Antibody Fv variants against a gammaproteobacterial HPr domain-containing protein

The target is an HPr domain-containing protein from Gammaproteobacteria.

Target sequence: MLERDLQITHPLGLHAQASAKVVQTLTPFACQAFLMAKGREVNAKSIMGVMLLAAGPGTTVRARIDGDDEELAMAALVALFEKGF

Starting Fv, with each chain numbered sequentially: VH: DVQLQESGPSLVKPSQTLSLTCSVTGDSIAEGFWSWIRKFPGNRLEYMGYVALFDITFYNPSLKSRISITRDTSKNQYYLDLNSVTTEDTATYYCANLARDYWGQGTLVTVSA VL: DIVLTQSPATLSVTPGNSVSLSCRASQSVSHFLHWYQQKSHESPRLLIKYARKRNSGIPSRFRGRGRGTRFRLSINSVETEDFGMYFCQQSYDDPYTFGGGTKLEIK

Predicted structure:
Amino acid sequence: MLERDLQITHPLGLHAQASAKVVQTLTPFACQAFLMAKGREVNAKSIMGVMLLAAGPGTTVRARIDGDDEELAMAALVALFEKGF
Amino acid sequence: DVQLQESGPSLVKPSQTLSLTCSVTGDSIAEGFWSWIRKFPGNRLEYMGYVALFDITFYNPSLKSRISITRDTSKNQYYLDLNSVTTEDTATYYCANLARDYWGQGTLVTVSA
Amino acid sequence: DIVLTQSPATLSVTPGNSVSLSCRASQSVSHFLHWYQQKSHESPRLLIKYARKRNSGIPSRFRGRGRGTRFRLSINSVETEDFGMYFCQQSYDDPYTFGGGTKLEIK
């Protein structure tokens, strides 16, 4: 099980297209993946879930990934946040 | 078992709209990323775009003014419309969900006068 | 667009021998690099995702490695069903792009 704090740098925050990209990136992995912000925890493999975070620019989002492929999945998610989606 | 099946005309005239349907069985298209990909003569593959939940779309900028990808969740189908085709649009067209590794069998569309 | 250059274009191999296929990206794609197999008259089939992870049901003789701009697909002890086209594909930046392919054929 891995946890990591991630920064949202996109000027529109975790908007619809960014949420779709997060889900698209994580769906191929077998592990469970969750994002946490603003007192909510959502399934990171659900577009509806990720959009419900409503995380704005500058928000710190905590990722929790658990499974056999957790290290590669976390690395992919980190790279996605760092490039701004 | 999940199956994706392309359907539509195999011959389209230049300047017309190429319209294809992907019929999906064994899984719902309500979630996920439902794409079109084409393979030109000479084995060049091009990612065309997708449609997803809430009708979120992405289109390859090379096709942006000509392409539309839509869905009808009640029919479990999604669609490709490519406007103003030329002979350079002759290709095998695949519907696909890359994250789930779902692919249709592909349909050859020839653009010819 | 990110250009993926595959080499060699054609690779002839006797079944039982091992091969390595190359994919080079025009800029870093981190580990957002995937490998597909496509046999004649078939759809592409995902072999390796995110540079190194075998897709479900893919034999262990297929191995991926690399990061950034240089990637390789290895096939240990090639079997007759392995002959066909191999494509790399990047998902780092929009639009997704594919390499030009490597044809694996019987020697």

All structures and changes in binding described here are computed predictions, and none has been checked by experiment.

1. The first mutation is A to P at heavy position 99, in CDR-H3, where the alanine rests against target T27 and P28. This is expected to help a great deal, and the variant becomes the baseline. Proline keeps both contacts, while heavy R100 picks up target T27 and heavy L53 reaches target M48. Light Y96 stops packing on target Q24. The proline ring probably stiffens this short loop in a shape that suits the surface.

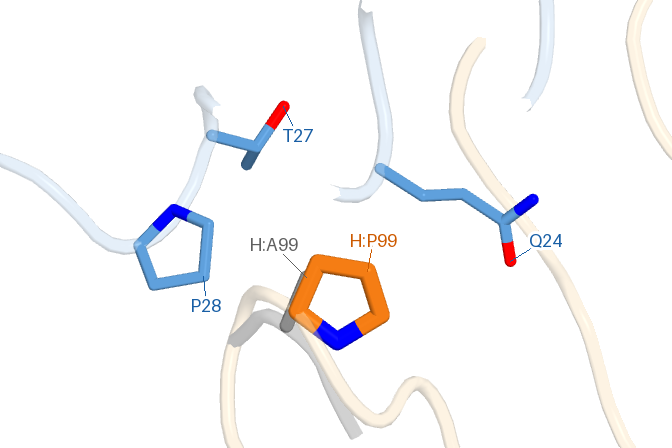
A to P at heavy position 99 beside Q24, T27 and P28, with the old side chain gray, the new one orange and target residues blue. Each close-up shows one of several predicted models, with close polar atoms joined by dashes; some don't hold up in repeat predictions, and the text doesn't count them.

2. Heavy L53, in CDR-H2, lies against target I47 and M48, and this variant makes it L to Y at position 53. The change is expected to hurt badly, so the leucine stays. Tyrosine keeps I47 but trades M48 for A20. Heavy F33 loses target V23 and I47, and heavy F54 shifts from target M51 to I47. The larger ring seems to displace its neighbors, which a new hydrogen bond from heavy Y50 to target Q17 does not offset.

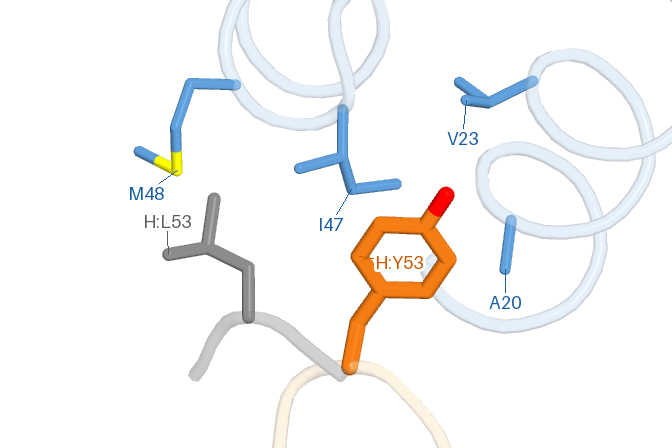
L to Y at heavy position 53, with target A20, V23, I47 and M48.

3. Two mutations come together: F to N at heavy position 33 and Y to N at light position 50. Heavy F33, in CDR-H1, covers target A20, V23, Q24 and I47. Light Y50, in CDR-L2, lies across target T25, P28, F29, L72 and A76 and hydrogen bonds to the T25 backbone. The pair is expected to hurt severely and is dropped. No reliable bound arrangement emerges. Small polar side chains likely cannot cover these largely nonpolar patches, though the blame cannot be divided between them.

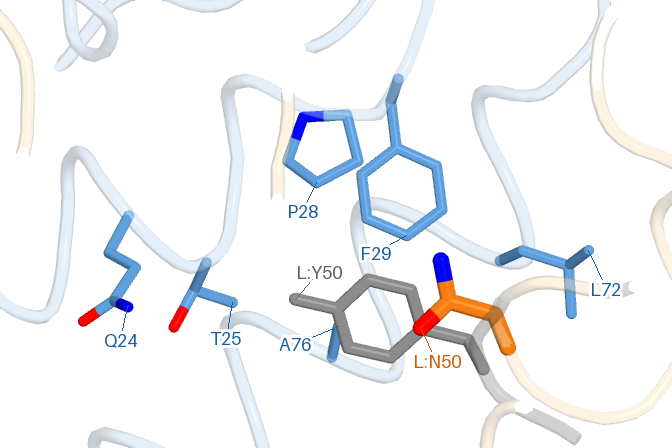
Y to N at light position 50, with target Q24, T25, P28, F29, L72 and A76.

4. Next come F to W at heavy position 33 and F to W at light position 32. The heavy phenylalanine touches target A20, V23, Q24 and I47, and the light one, in CDR-L1, touches target T25, A76 and A79. Together they are expected to hurt a lot, and the baseline stands. The model cannot place this variant with confidence. Tryptophan may be too bulky at one site or both.

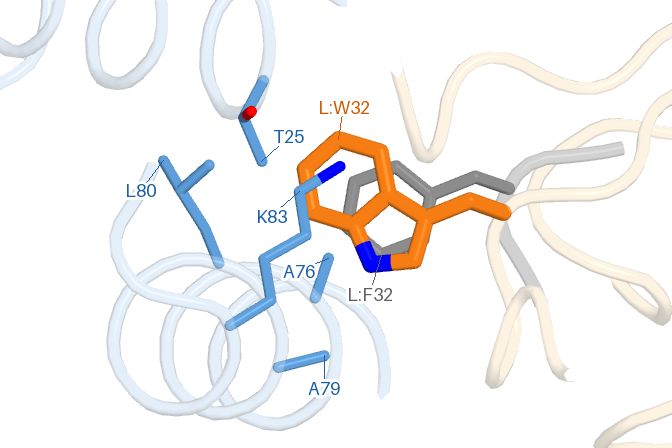
F to W at light position 32, with target T25, A76, A79, L80 and K83.

5. Here the only mutation is F to L at light position 32, replacing the ring that meets target T25, A76 and A79. Leucine is expected to hurt considerably and is not kept. It holds on to A76 alone. Light H31 gains a hydrogen bond to the target L72 backbone, but heavy P99 and R100 lose target T27, and heavy L53 loses target M48. The flat ring probably bridges the target's helices and helps seat the whole Fv.

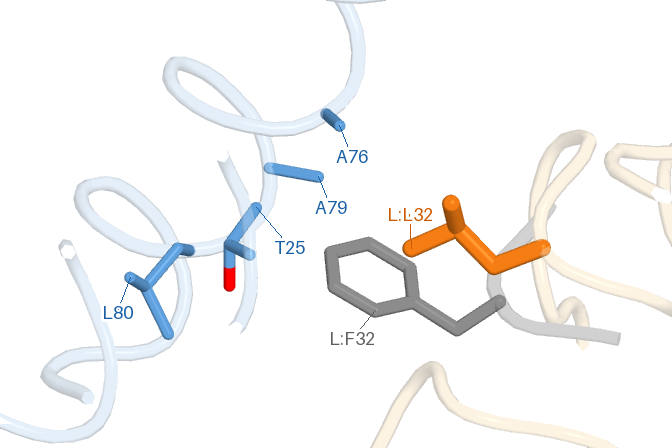
F to L at light position 32, with target T25, A76, A79 and L80.

6. Light D94, in CDR-L3, forms a salt bridge with target K21. With D to I at position 94, the change is expected to hurt heavily, so aspartate remains. There is no dependable model of the complex to inspect. Isoleucine cannot pair with the lysine's charge, and putting a hydrophobic group beside that charge is a plausible cause.

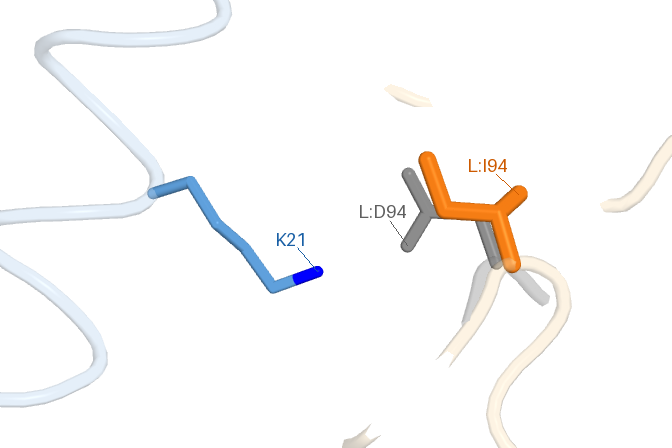
D to I at light position 94, with target K21.

7. This variant combines S to I at light position 30 with F to Y at light position 32. The serine only grazes target A79, while the phenylalanine sits on target T25, A76 and A79. The combination is expected to hurt and is set aside. Isoleucine still hardly reaches A79. Tyrosine keeps T25 and A76 and hydrogen bonds to the A76 backbone, but loses A79. The hydroxyl may cost more in fit than its bond returns, although the isoleucine could also be responsible.

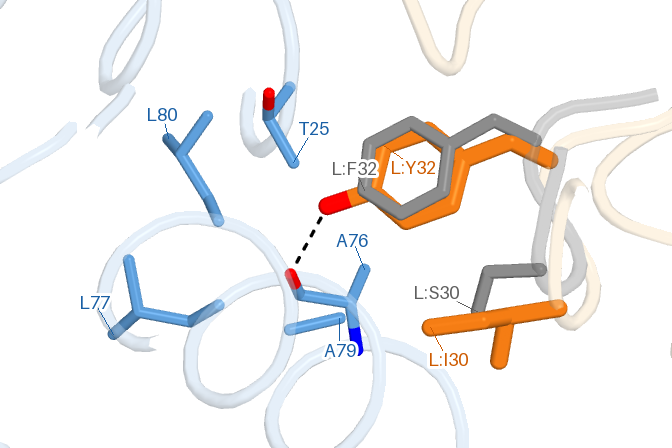
S to I at light position 30 and F to Y at light position 32, with target T25, A76, L77, A79 and L80.

8. Now F to L at heavy position 33 is tried alone, at the ring that covers target A20, V23, Q24 and I47. It is expected to hurt greatly, and the baseline is unchanged. The prediction fails to settle on a convincing complex. Since leucine is also hydrophobic, the site probably depends on the size and flat shape of phenylalanine as well.

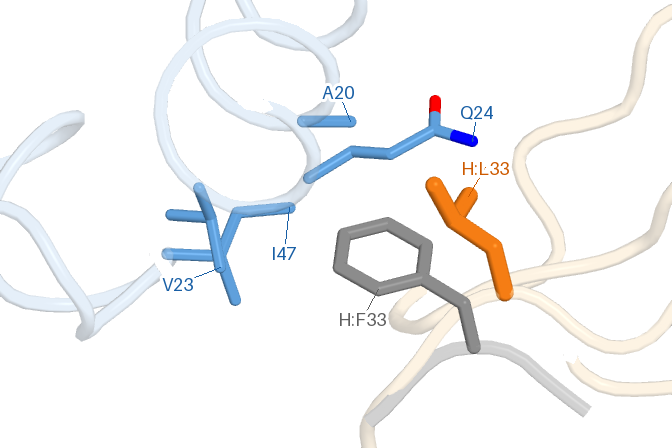
F to L at heavy position 33, with target A20, V23, Q24 and I47.

9. In CDR-H2, heavy F54 leans on target M48 and M51, and the mutation is F to K at position 54. Lysine is expected to hurt, so it is not carried forward. It still contacts M48 but no longer M51. Its aliphatic stem can lie along a methionine, but the charged tip is likely a poor match for this nonpolar patch.

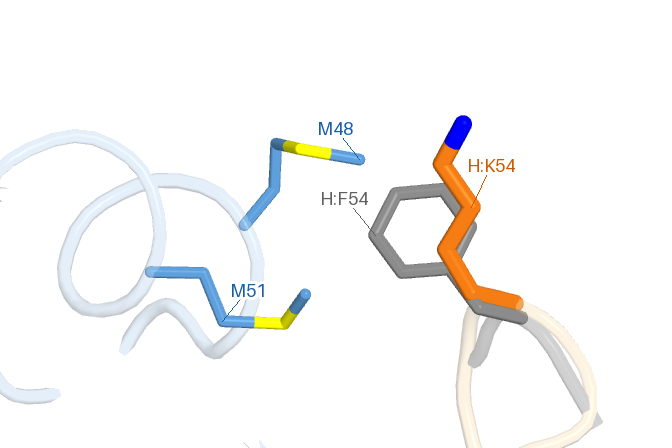
F to K at heavy position 54, with target M48 and M51.

10. Two light chain tyrosines change together: Y to D at position 50 and Y to D at position 92. Light Y50 spans target T25, P28, F29, L72 and A76, with a hydrogen bond to the T25 backbone. Light Y92, in CDR-L3, lies along target K83 and hydrogen bonds to it through its own backbone. The variant is expected to hurt sharply and is discarded. No trustworthy pose is found. An acid near K83 might look attractive, but both rings are gone, and burying a charge at position 50 is probably costly.

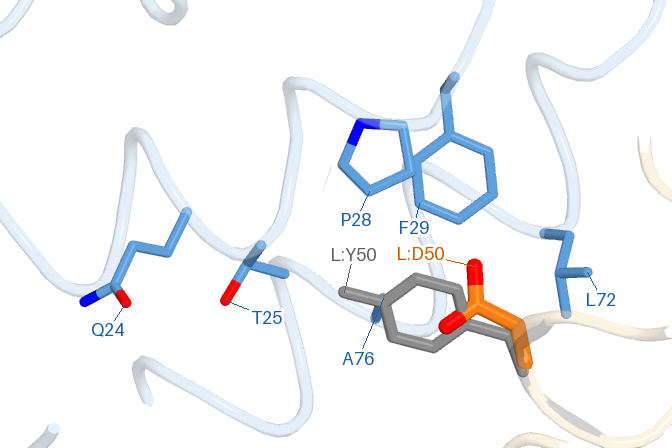
Y to D at light position 50, with the variant laid onto the baseline's pose beside target Q24, T25, P28, F29, L72 and A76.

11. Heavy I56, in CDR-H2, only brushes target A16, Q17, I47 and M51. Changing I to L at position 56 is expected to help, and this variant is the new baseline. Leucine settles against A16. The two residues are the same size, but leucine branches farther from the backbone, which probably lets it turn a loose approach into real packing.

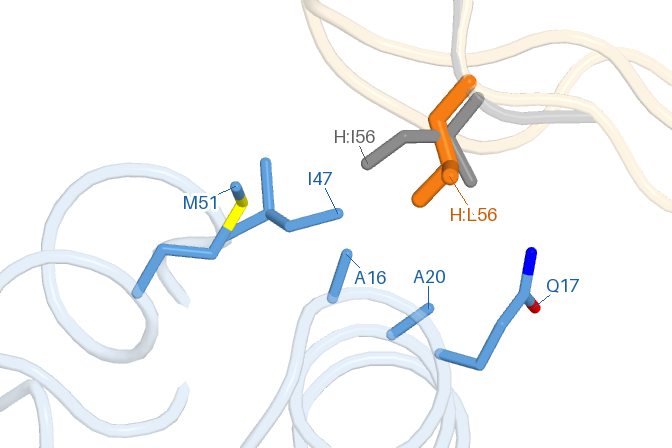
I to L at heavy position 56, with target A16, Q17, A20, I47 and M51.

12. The mutation Y to S at light position 92 replaces a residue that meets target K83 with both its ring and a backbone hydrogen bond. Serine is expected to hurt a great deal, so the baseline holds. The backbone bond survives and light D93 gains a salt bridge to K83, but the packing disappears. This suggests that covering the lysine's long aliphatic stem matters more than adding a charge pair.

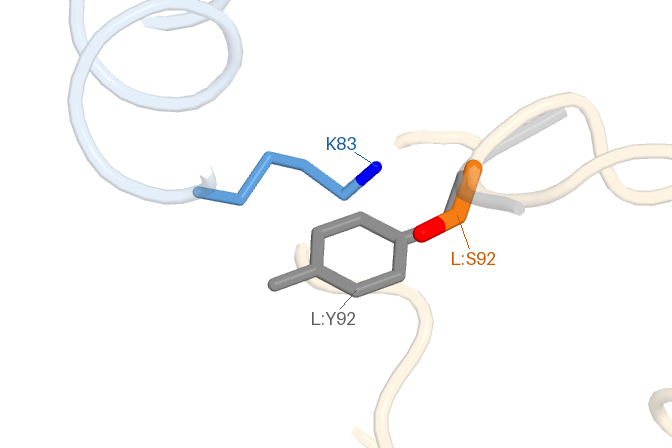
Y to S at light position 92, with target K83.

13. Back at the salt bridge to target K21, this variant has D to E at light position 94. The swap is expected to hurt and is left behind. Glutamate makes only glancing contact with target K21 and Q24, and the original salt bridge is lost, although light D93 pairs with target K83. The charge is the same, so the extra methylene probably puts the carboxylate out of position.

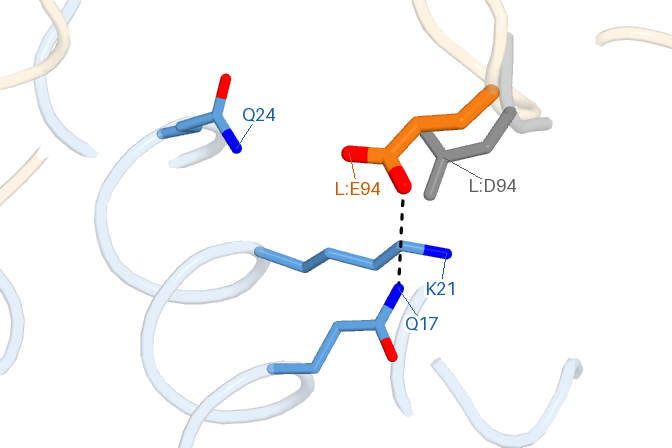
D to E at light position 94, with target Q17, K21 and Q24.

14. Two CDR-L3 mutations are paired: Y to F at light position 92 and Y to Q at light position 96. The first tyrosine packs against target K83 and bonds to it through the backbone, and the second hydrogen bonds to target Q24. Together they are expected to help, and both enter the baseline. Light F92 keeps the K83 interactions and takes over target A79 from light F32, while light Q96 scarcely touches Q24. Light D93 forms a salt bridge with K83, the light S91 backbone bonds to target K21, and light H31 bonds to the target L72 backbone. The loop may be seating more closely, but neither mutation can be credited alone.

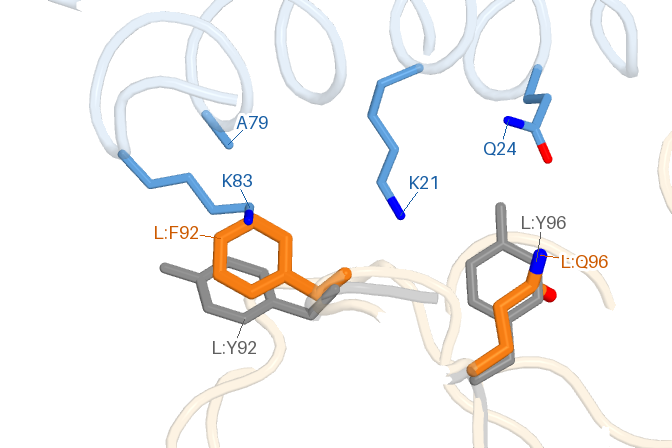
Y to F at light position 92 and Y to Q at light position 96, with target K21, Q24, A79 and K83.

15. This variant carries P to V at heavy position 99 and F to Q at light position 92. In the baseline, the proline contacts target Q24, T27 and P28, and the phenylalanine contacts target A79 and K83, with a backbone bond to the latter. The pair is expected to hurt badly and is not adopted. Its placement on the target is uncertain. Losing the loop's constraint, the aromatic cover over K83, or both could explain this.

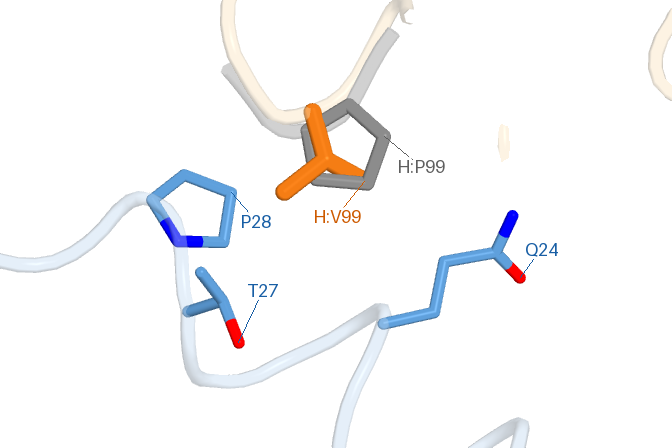
P to V at heavy position 99, with target Q24, T27 and P28.

16. With F to G at heavy position 33, the side chain lying on target A20, V23, Q24 and I47 is removed altogether. This is expected to hurt severely, and phenylalanine stays. The model offers no credible binding mode. Glycine would leave a gap and loosen the backbone, which fits the idea that this site needs a ring to fill it.

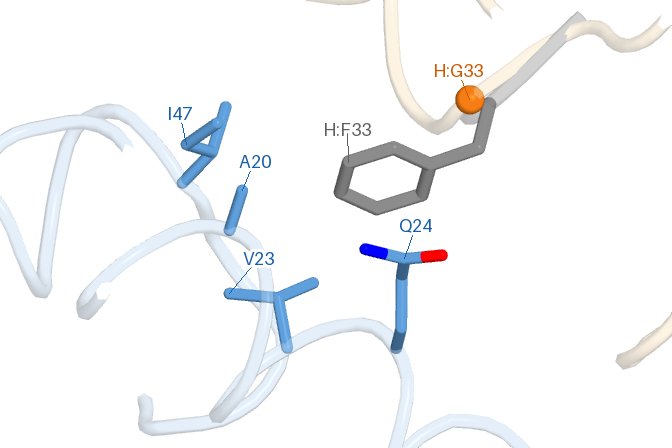
F to G at heavy position 33, with the variant laid onto the baseline's pose beside target A20, V23, Q24 and I47.

17. Heavy P99 sits against target Q24, T27 and P28, and here the mutation is P to D at position 99. Aspartate is expected to hurt a lot, leaving the baseline as it is. It keeps Q24 and T27 but loses P28, and light F92 comes off target A79. The likely cost is a more flexible loop together with a charge that has no positive partner among its contacts.

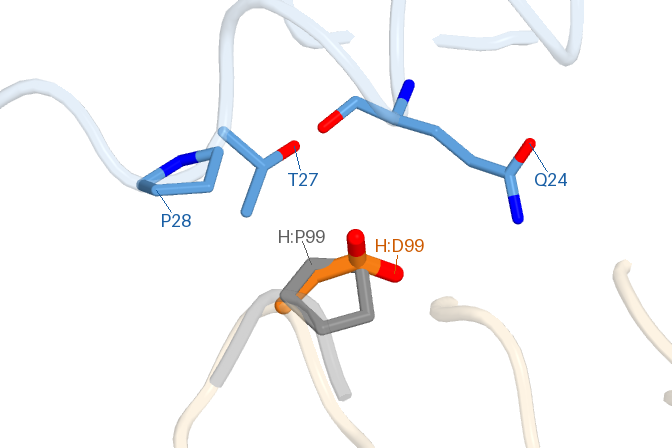
P to D at heavy position 99, with target Q24, T27 and P28.

18. The mutation F to V at heavy position 54 shrinks the side chain that rests on target M48 and M51. It is expected to make little difference, so the baseline keeps phenylalanine. Valine only skims M48, and the contacts alone do not explain why that costs so little. Perhaps this packing adds little, and the trouble with lysine lies mainly in its charge.

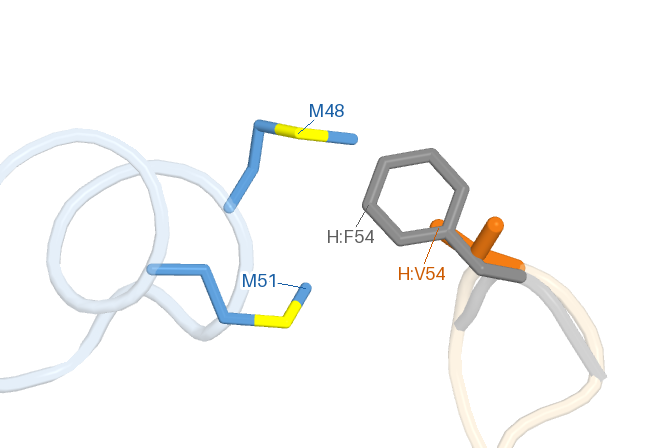
F to V at heavy position 54, with target M48 and M51.

The best design overall is variant 14. It carries A to P at heavy position 99, I to L at heavy position 56, Y to F at light position 92 and Y to Q at light position 96. Its interface is modelled with confidence, and it is predicted to bind far better than the starting Fv.

Final sequence: VH: DVQLQESGPSLVKPSQTLSLTCSVTGDSIAEGFWSWIRKFPGNRLEYMGYVALFDLTFYNPSLKSRISITRDTSKNQYYLDLNSVTTEDTATYYCANLPRDYWGQGTLVTVSA VL: DIVLTQSPATLSVTPGNSVSLSCRASQSVSHFLHWYQQKSHESPRLLIKYARKRNSGIPSRFRGRGRGTRFRLSINSVETEDFGMYFCQQSFDDPQTFGGGTKLEIK

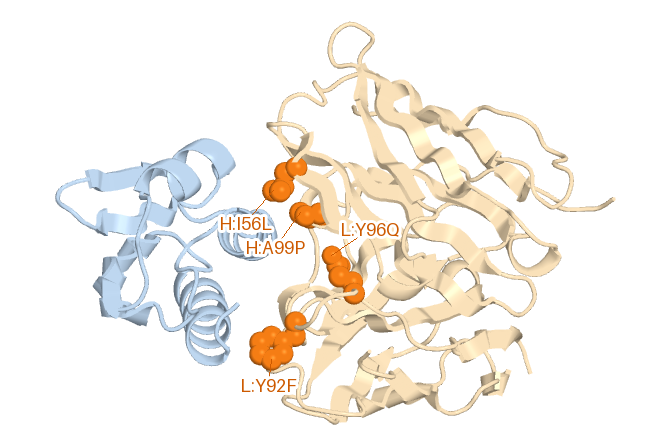
The whole final complex, with the target pale blue, the binder pale orange and the side chains that differ from the start as orange spheres.

The predictions favor well-fitted aromatic rings on this target's helical surface. They call for phenylalanine at heavy 33, over target A20, V23, Q24 and I47, and at light 32, against target T25 and A76. Light 92 does best with a ring along target K83. Tyrosine at light 50 covers the patch around target P28, F29 and L72, though it is only ever replaced alongside another mutation.

Around those rings, the models prefer proline at heavy 99 against target T27 and P28, leucine at heavy 53 on target I47 and M48, and leucine at heavy 56 on target A16. Target K21 is best met by aspartate at light 94, where length appears to matter as well as charge. Heavy 54 is more forgiving and accepts a smaller nonpolar residue.

The predictions argue against shrinking the rings at heavy 33, light 32 and light 92, adding a bulky ring at heavy 53, or placing charge at heavy 54 or 99. They also disfavor giving up good packing for a hydrogen bond or salt bridge, since several variants gain one and are still expected to bind less well.